User: Here is a nanobody designed against a DUF3574 domain-containing protein from Fictibacillus macauensis ZFHKF-1. How does it sit?

Target: MGQFKTGVTQGFNFTTGTNYRITVGINDGDTNCQPIPTAQALAYIERVCSVTFPNGYTVLESVTGYTDRRTGRPYVQTSFVIIVLNTTEAEVLECVSLYSQRFNQRILVERTRVDYTYYK

Starting nanobody: EVQLVESGGGVVQPGGSLRLSCAASGSISKNRTAAWYRQAPGKQRELVALIFSNGRIDSADSVKGRFTISRVNAKDTVYLQMNSLRPEDTALYYCYMLFIEGNYADKYWGQGTLVTVSS

This is the structural model for those sequences.
């Protein structure tokens, strides 16, 4: 013992966790029109996320296409994809319940098992 | 079954104060989120103040610094302290509560309590 090591050995040390992906469209679910300006909708989404997910979250602005099954008519809406790692199902349920109420919309929630790590 | 009962509404002069309360009966799970909404005649219902499960709050810009939401979890009771009331605060005020049990969310609305601000 007594030798300097001049290199840095780095690799990944993965942890298994649960990832949630939440997609929130901002068209009204009954009219298929957007009643809330995009900036206002995003501000609300970020406010709820910042309170509900203190360990971090990511929000992406996106476009969601869909067809109204009653009329066969296609629609396109602005939507937001929220990615949250290492949270609880109860916190996700609180979050999406608020979004469902605010936007009068069905909220898509996906849950996946992931291996993740933070690399410095 | 949970029922929400609002109270504390009434007629008050501009600059006055009121405290609304909302009590939940028959709850079998902890209240996760509570809120106060209001609706003036001919207008859409709007969010006034919100308290999250972790106790953090958010308020509409129009009432910040004047209205404070609070909660007593042991009694499933939510309050709205309204100070410096203005005529534009006149509305029917609704309590909203979100309860979570297992994998399900139950949403409840009160029937409303009227607040009138006039001289």
């Amino acid at each position: 013992m007594g030798q300097f090591k001049t290199g840095v050995t780095q690799g990944f040390n993965f942890t298994t966790g649960t990832n949630y992906r939440i997609t929130v469209g901002i068209n009204d679910g009954d009219t298929n029109c957007q009643p809330i300006p995009t900036a206002q909708a995003l501000a609300y989404i970020e406010r709820v996320c910042s309170v509900t997910f203190p360990n971090g979250y990511t929000v992406l602005e996106s476009v969601t296409g869909y067809t109204d099954r009653r009329t066969g008519r296609p629609y396109v809406q602005t939507s937001f994809v929220i990615i949250v790692l290492n949270t609880t199902e109860a916190e996700v349920l609180e979050c999406v319940s608020l979004y469902s109420q605010r936007f009068n919309q069905r909220i898509l929630v996906e849950r996946t098992r992931v291996d993740y790590t933070y690399y410095k | 079954e949970v029922q929400l009962v609002e109270s504390g509404g009434g007629v008050v002069q501009p600059g006055g104060s009121l405290r609304l309360s909302c009590a939940a009966s028959g709850s079998i799970s902890k209240n996760r989120t509570a809120a106060w909404y209001r609706q003036a005649p001919g207008k859409q219902r709007e969010l006034v103040a919100l308290i999250f499960s972790n106790g953090r709050i958010d308020s509409a810009d129009s009432v910040k610094g004047r209205f404070t939401i609070s909660r007593v979890n042991a009694k499933d009771t939510v309050y709205l302290q309204m100070n410096s009331l203005r005529p534009e605060d006149t509305a029917l005020y609704y309590c909203y509560m979100l309860f979570i049990e297992g994998n399900y969310a139950d949403k409840y609305w009160g029937q409303g309590t009227l607040v009138t601000v006039s001289s």

Advisor: It lies across two helical stretches of the target, with residues numbered sequentially along each chain. On one, binder L47 packs on target Y44, F52 on V48 and V51, and D58 forms a salt bridge with R47. On the other, binder L98 and I100 cover target L93, E94 and S97, while T33, L50 and F52 meet target L98. Binder R32, T33 and S53 make polar contacts with target E94, and W109 rests on target Q101.

All structures and binding changes here are computed predictions, not observations. Each variant is compared with the incumbent, the best design so far.

User: What does I100->N do in CDR3?

Advisor: The variant is predicted to bind more weakly. Isoleucine packs on target L93 and E94, whereas with asparagine the nanobody has no reliable placement. A polar amide is probably a poor cover for this leucine.

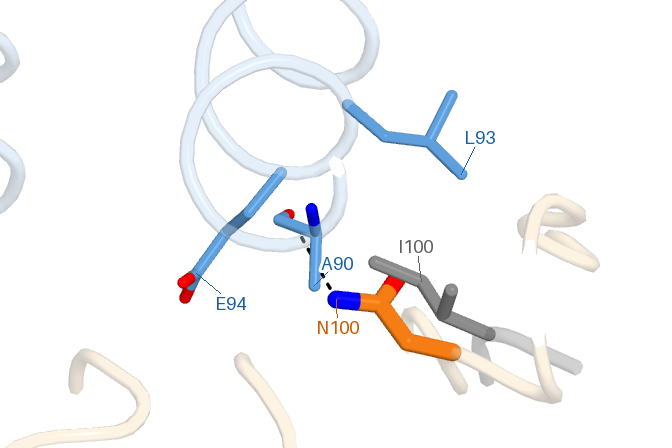
I100->N beside target A90, L93 and E94, with the old side chain gray, the new one orange and target residues blue. Here and below, any dashes link polar atoms that lie close in one sampled model; the text follows the consensus of the predictions, so the two can differ.

User: And L98->E, in the same loop?

Advisor: Weaker binding is predicted. The binder's leucine lies against target E94 and S97, and glutamate leaves the pose uncertain. Placing a negative charge beside E94 is a plausible cost.

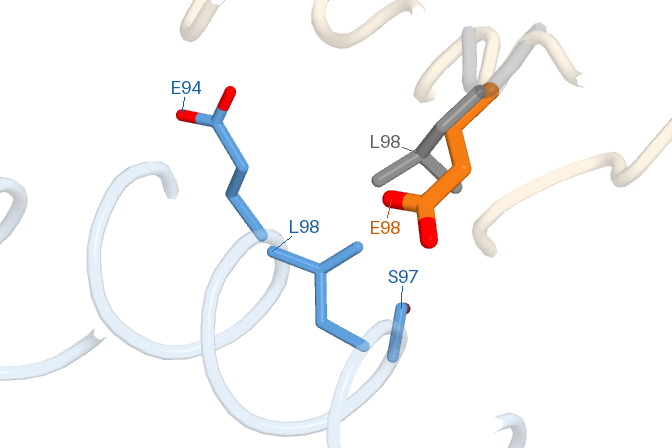
L98->E with target E94, S97 and L98.

User: What about L98->S?

Advisor: This too is predicted to bind more weakly, again without a trustworthy pose. Serine is uncharged, so repulsion cannot explain both results. The shared loss is leucine's nonpolar bulk against target E94 and S97.

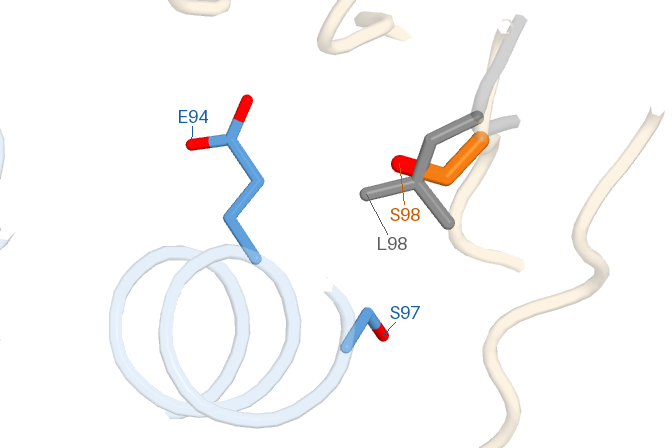
L98->S with target E94 and S97.

User: How does D58->G fare in CDR2?

Advisor: It is predicted to bind more weakly. Aspartate both packs and pairs its charge with target R47. Glycine has no side chain to do either, which may be why no dependable pose emerges.

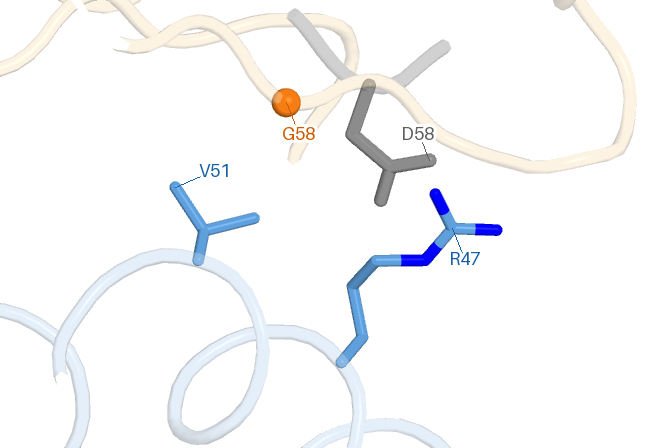
D58->G with target R47 and V51.

User: What happens with N103->S in CDR3?

Advisor: The prediction is tighter binding, so this becomes the incumbent. Asparagine only grazes target E89 and L93, while serine hydrogen-bonds to E89. The shorter side chain seems to position its hydroxyl well for that carboxylate.

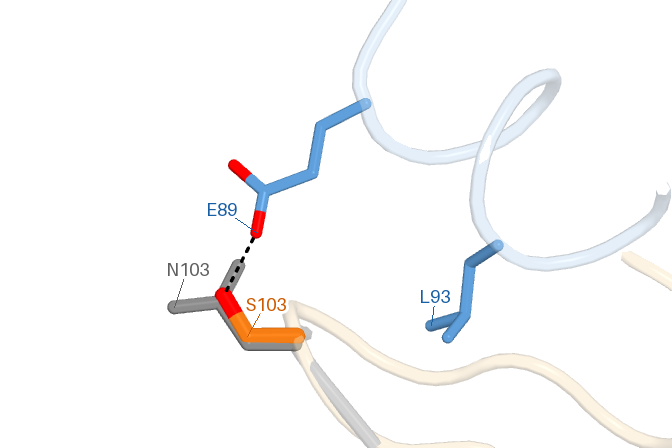
N103->S with target E89 and L93.

User: And K107->H, further along CDR3?

Advisor: It is predicted to bind much more tightly and is carried forward alongside S103. Lysine skims target S97 and S100, whereas histidine packs on S97. Elsewhere, binder Q44 gains packing on target P35, and binder L47 on Y44 and R102. Binder S53 loses its hydrogen bonds to target E94, and N54 its bond to the V51 backbone. The compact ring may let the whole nanobody settle differently.

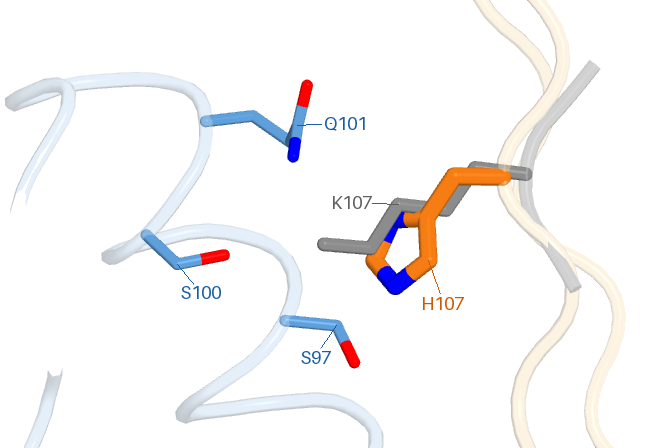
K107->H with target S97, S100 and Q101.

User: What does G102->I do in that loop?

Advisor: The variant is predicted to bind more weakly. Glycine brushes target A90 and L93, and isoleucine only brushes E89 and A90. These contacts don't explain the loss, though the loop may need glycine's flexibility.

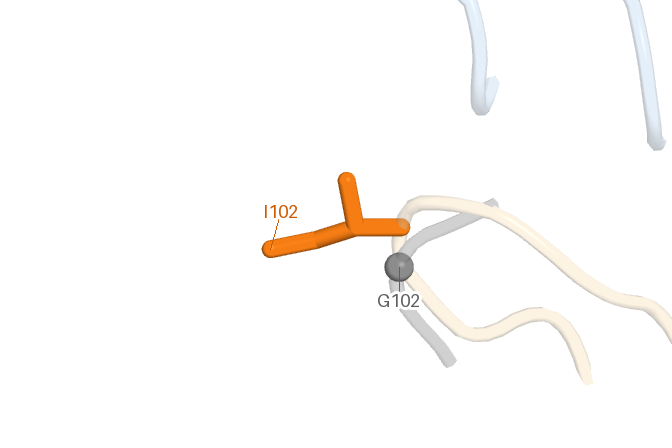
Close-up of G102->I, with no target residue near enough to draw.

User: How about L50->T in CDR2?

Advisor: Predicted binding is about the same, so the incumbent stays. Leucine packs on target L98, while threonine makes no lasting contact. Binder F52 picks up target R47 and S53 regains a hydrogen bond to E94, perhaps compensating.

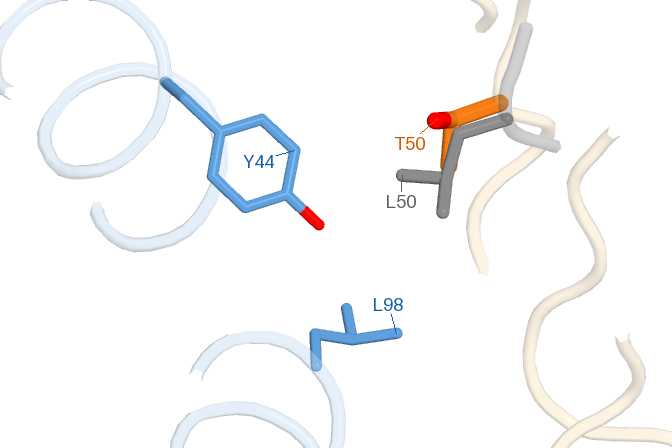
L50->T with target Y44 and L98.

User: And A105->G in CDR3?

Advisor: This one is predicted to bind more weakly. Alanine's methyl packs on target L93, which glycine hardly reaches, and binder L98 loses contact with target L98. Binder S53 recovers its hydrogen bonds to E94, but these apparently don't replace the nonpolar packing.

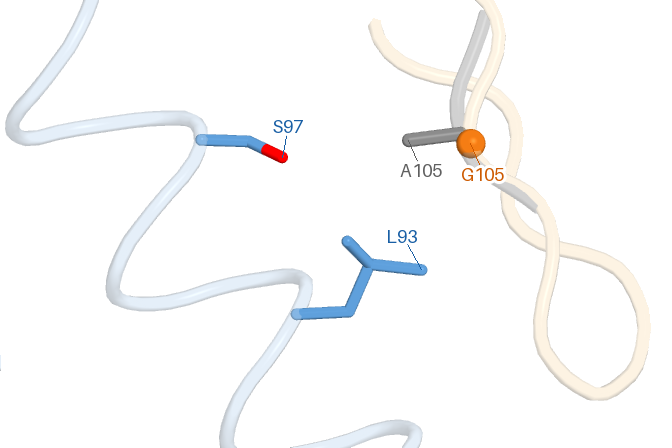
A105->G with target L93 and S97.

User: What about I100->L?

Advisor: Binding is predicted to weaken. Leucine still packs on target L93 and E94, but binder Q44, L47 and L98 lose target P35, R102 and L98, respectively. Hydrogen bonds appear from binder S53 to E94 and H107 to Q101. Taken with the asparagine result, this suggests that isoleucine's shape matters as well as its hydrophobicity.

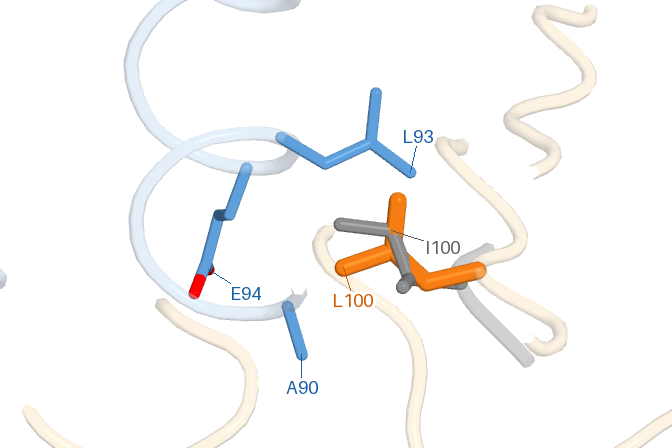
I100->L with target A90, L93 and E94.

User: What does A105->T do?

Advisor: It is predicted to bind far more weakly. Threonine, like alanine, packs on target L93, yet binder Q44 and L47 lose P35 and R102 as S53 bonds to E94 again. The larger, branched side chain may shift the nanobody. Since glycine also loses, a methyl appears to be the size that fits.

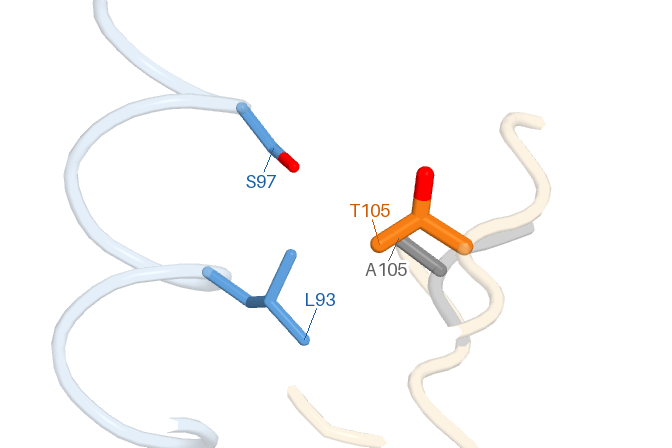
A105->T with target L93 and S97.

User: And its neighbor, Y104->F?

Advisor: Little change in binding is predicted, and the incumbent keeps tyrosine. Either ring makes only glancing contact with target L93, so the hydroxyl seems to contribute little.

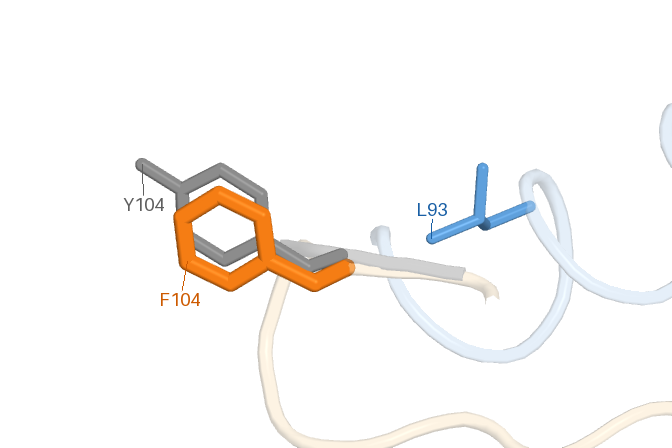
Y104->F with target L93.

User: Back in CDR2, how does D58->Y fare?

Advisor: This variant is predicted to bind more tightly and becomes the incumbent. In the design it replaces, aspartate just packs on target R47, whereas tyrosine packs on both Y44 and R47. Binder L50 also reaches target Y44, though Q44 loses P35. Read alongside the glycine result, this suggests the site rewards packing surface and needs no negative charge.

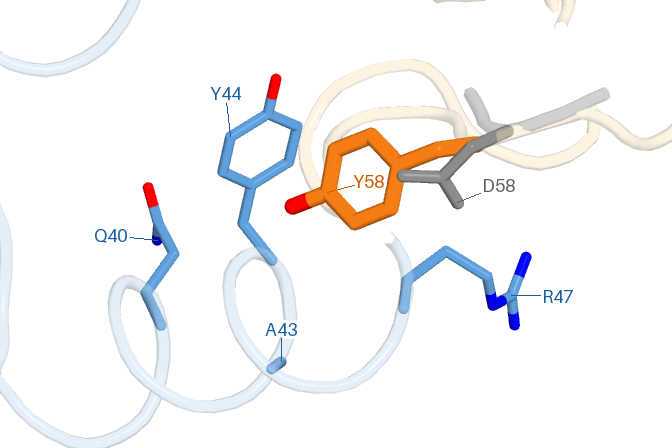
D58->Y with target Q40, A43, Y44 and R47.

User: What happens with H107->F?

Advisor: Much weaker binding is predicted. Histidine packs on target S97 and Q101 in the incumbent, while phenylalanine keeps only Q101. A ring alone is evidently not enough, and histidine's smaller size and polar nitrogens probably suit these polar neighbors better.

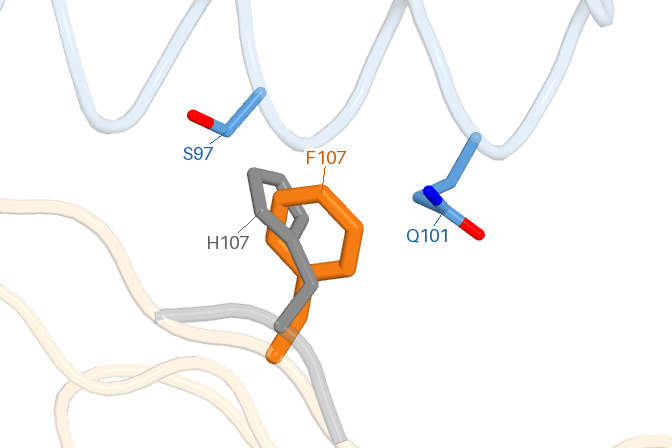
H107->F with target S97 and Q101.

User: And Y58->F?

Advisor: It is predicted to bind about as tightly, so tyrosine stays. Phenylalanine retains the packing on target Y44 and R47 and adds A43, while binder H107 loses Q101. The ring, rather than the hydroxyl, seems to do the work.

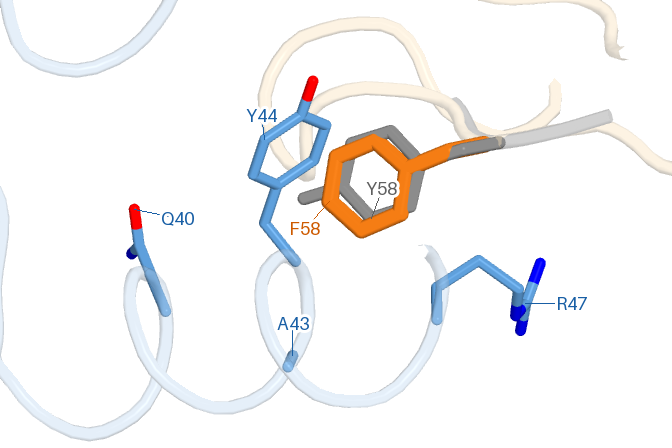
Y58->F with target Q40, A43, Y44 and R47.

User: What about K30->G in CDR1?

Advisor: Predicted binding is essentially unchanged, and the edit is not kept. Neither residue holds a contact with the target. Binder Q44 regains target P35, with no evident benefit.

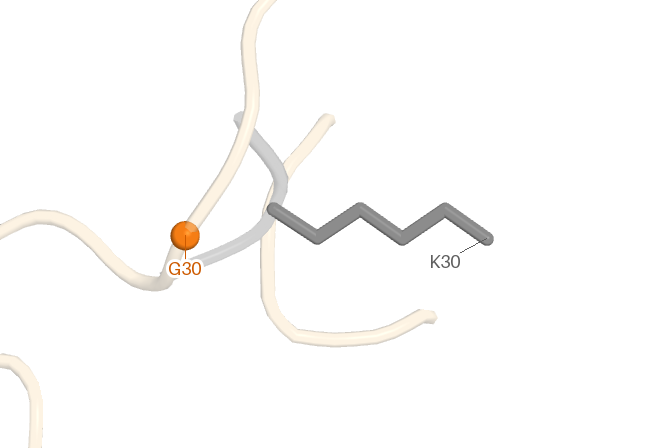
K30->G with the old binder laid onto the new pose and no target residue near enough to draw.

User: Which design is best overall?

Advisor: The one carrying D58->Y/N103->S/K107->H. It is predicted to bind far more tightly than the start, with a confidently modelled interface.

Final nanobody: EVQLVESGGGVVQPGGSLRLSCAASGSISKNRTAAWYRQAPGKQRELVALIFSNGRIYSADSVKGRFTISRVNAKDTVYLQMNSLRPEDTALYYCYMLFIEGSYADHYWGQGTLVTVSS

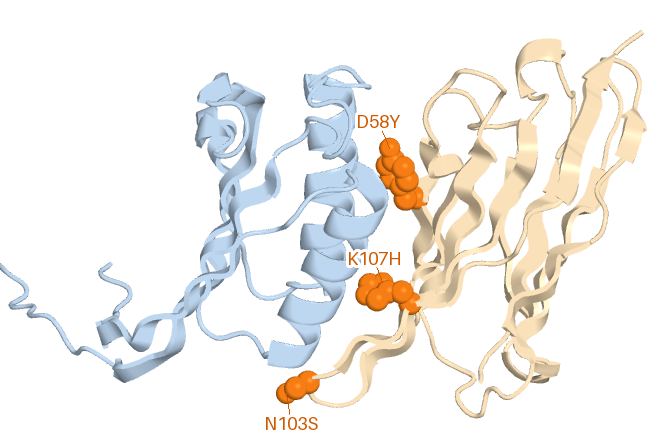
The whole final complex, with the target pale blue, the binder pale orange and side chains that differ from the start as orange spheres.

User: So what does this target want from a binder?

Advisor: The predictions favor closely fitted packing on both helical stretches. Against target Y44 and R47, they favor an aromatic ring at binder position 58, either tyrosine or phenylalanine. Along target L93, E94 and S97, they favor binder L98, I100 and the small A105, with the compact, polar H107 against S97 and Q101. Serine is preferred to asparagine at 103, although its hydrogen bond to target E89 does not persist in the final model. Binder T33, L47, F52 and W109 also contribute contacts, but no variant tests them.

Binder positions 30, 50 and 104 tolerate the edits tried. The predictions argue against polar replacements at 98 and 100, leucine at 100, glycine at 58, isoleucine in place of G102, shrinking or enlarging A105, and lysine or phenylalanine at 107. They also caution against trading packing for hydrogen bonds, since those from binder S53 to target E94 return in several variants without any gain in predicted binding.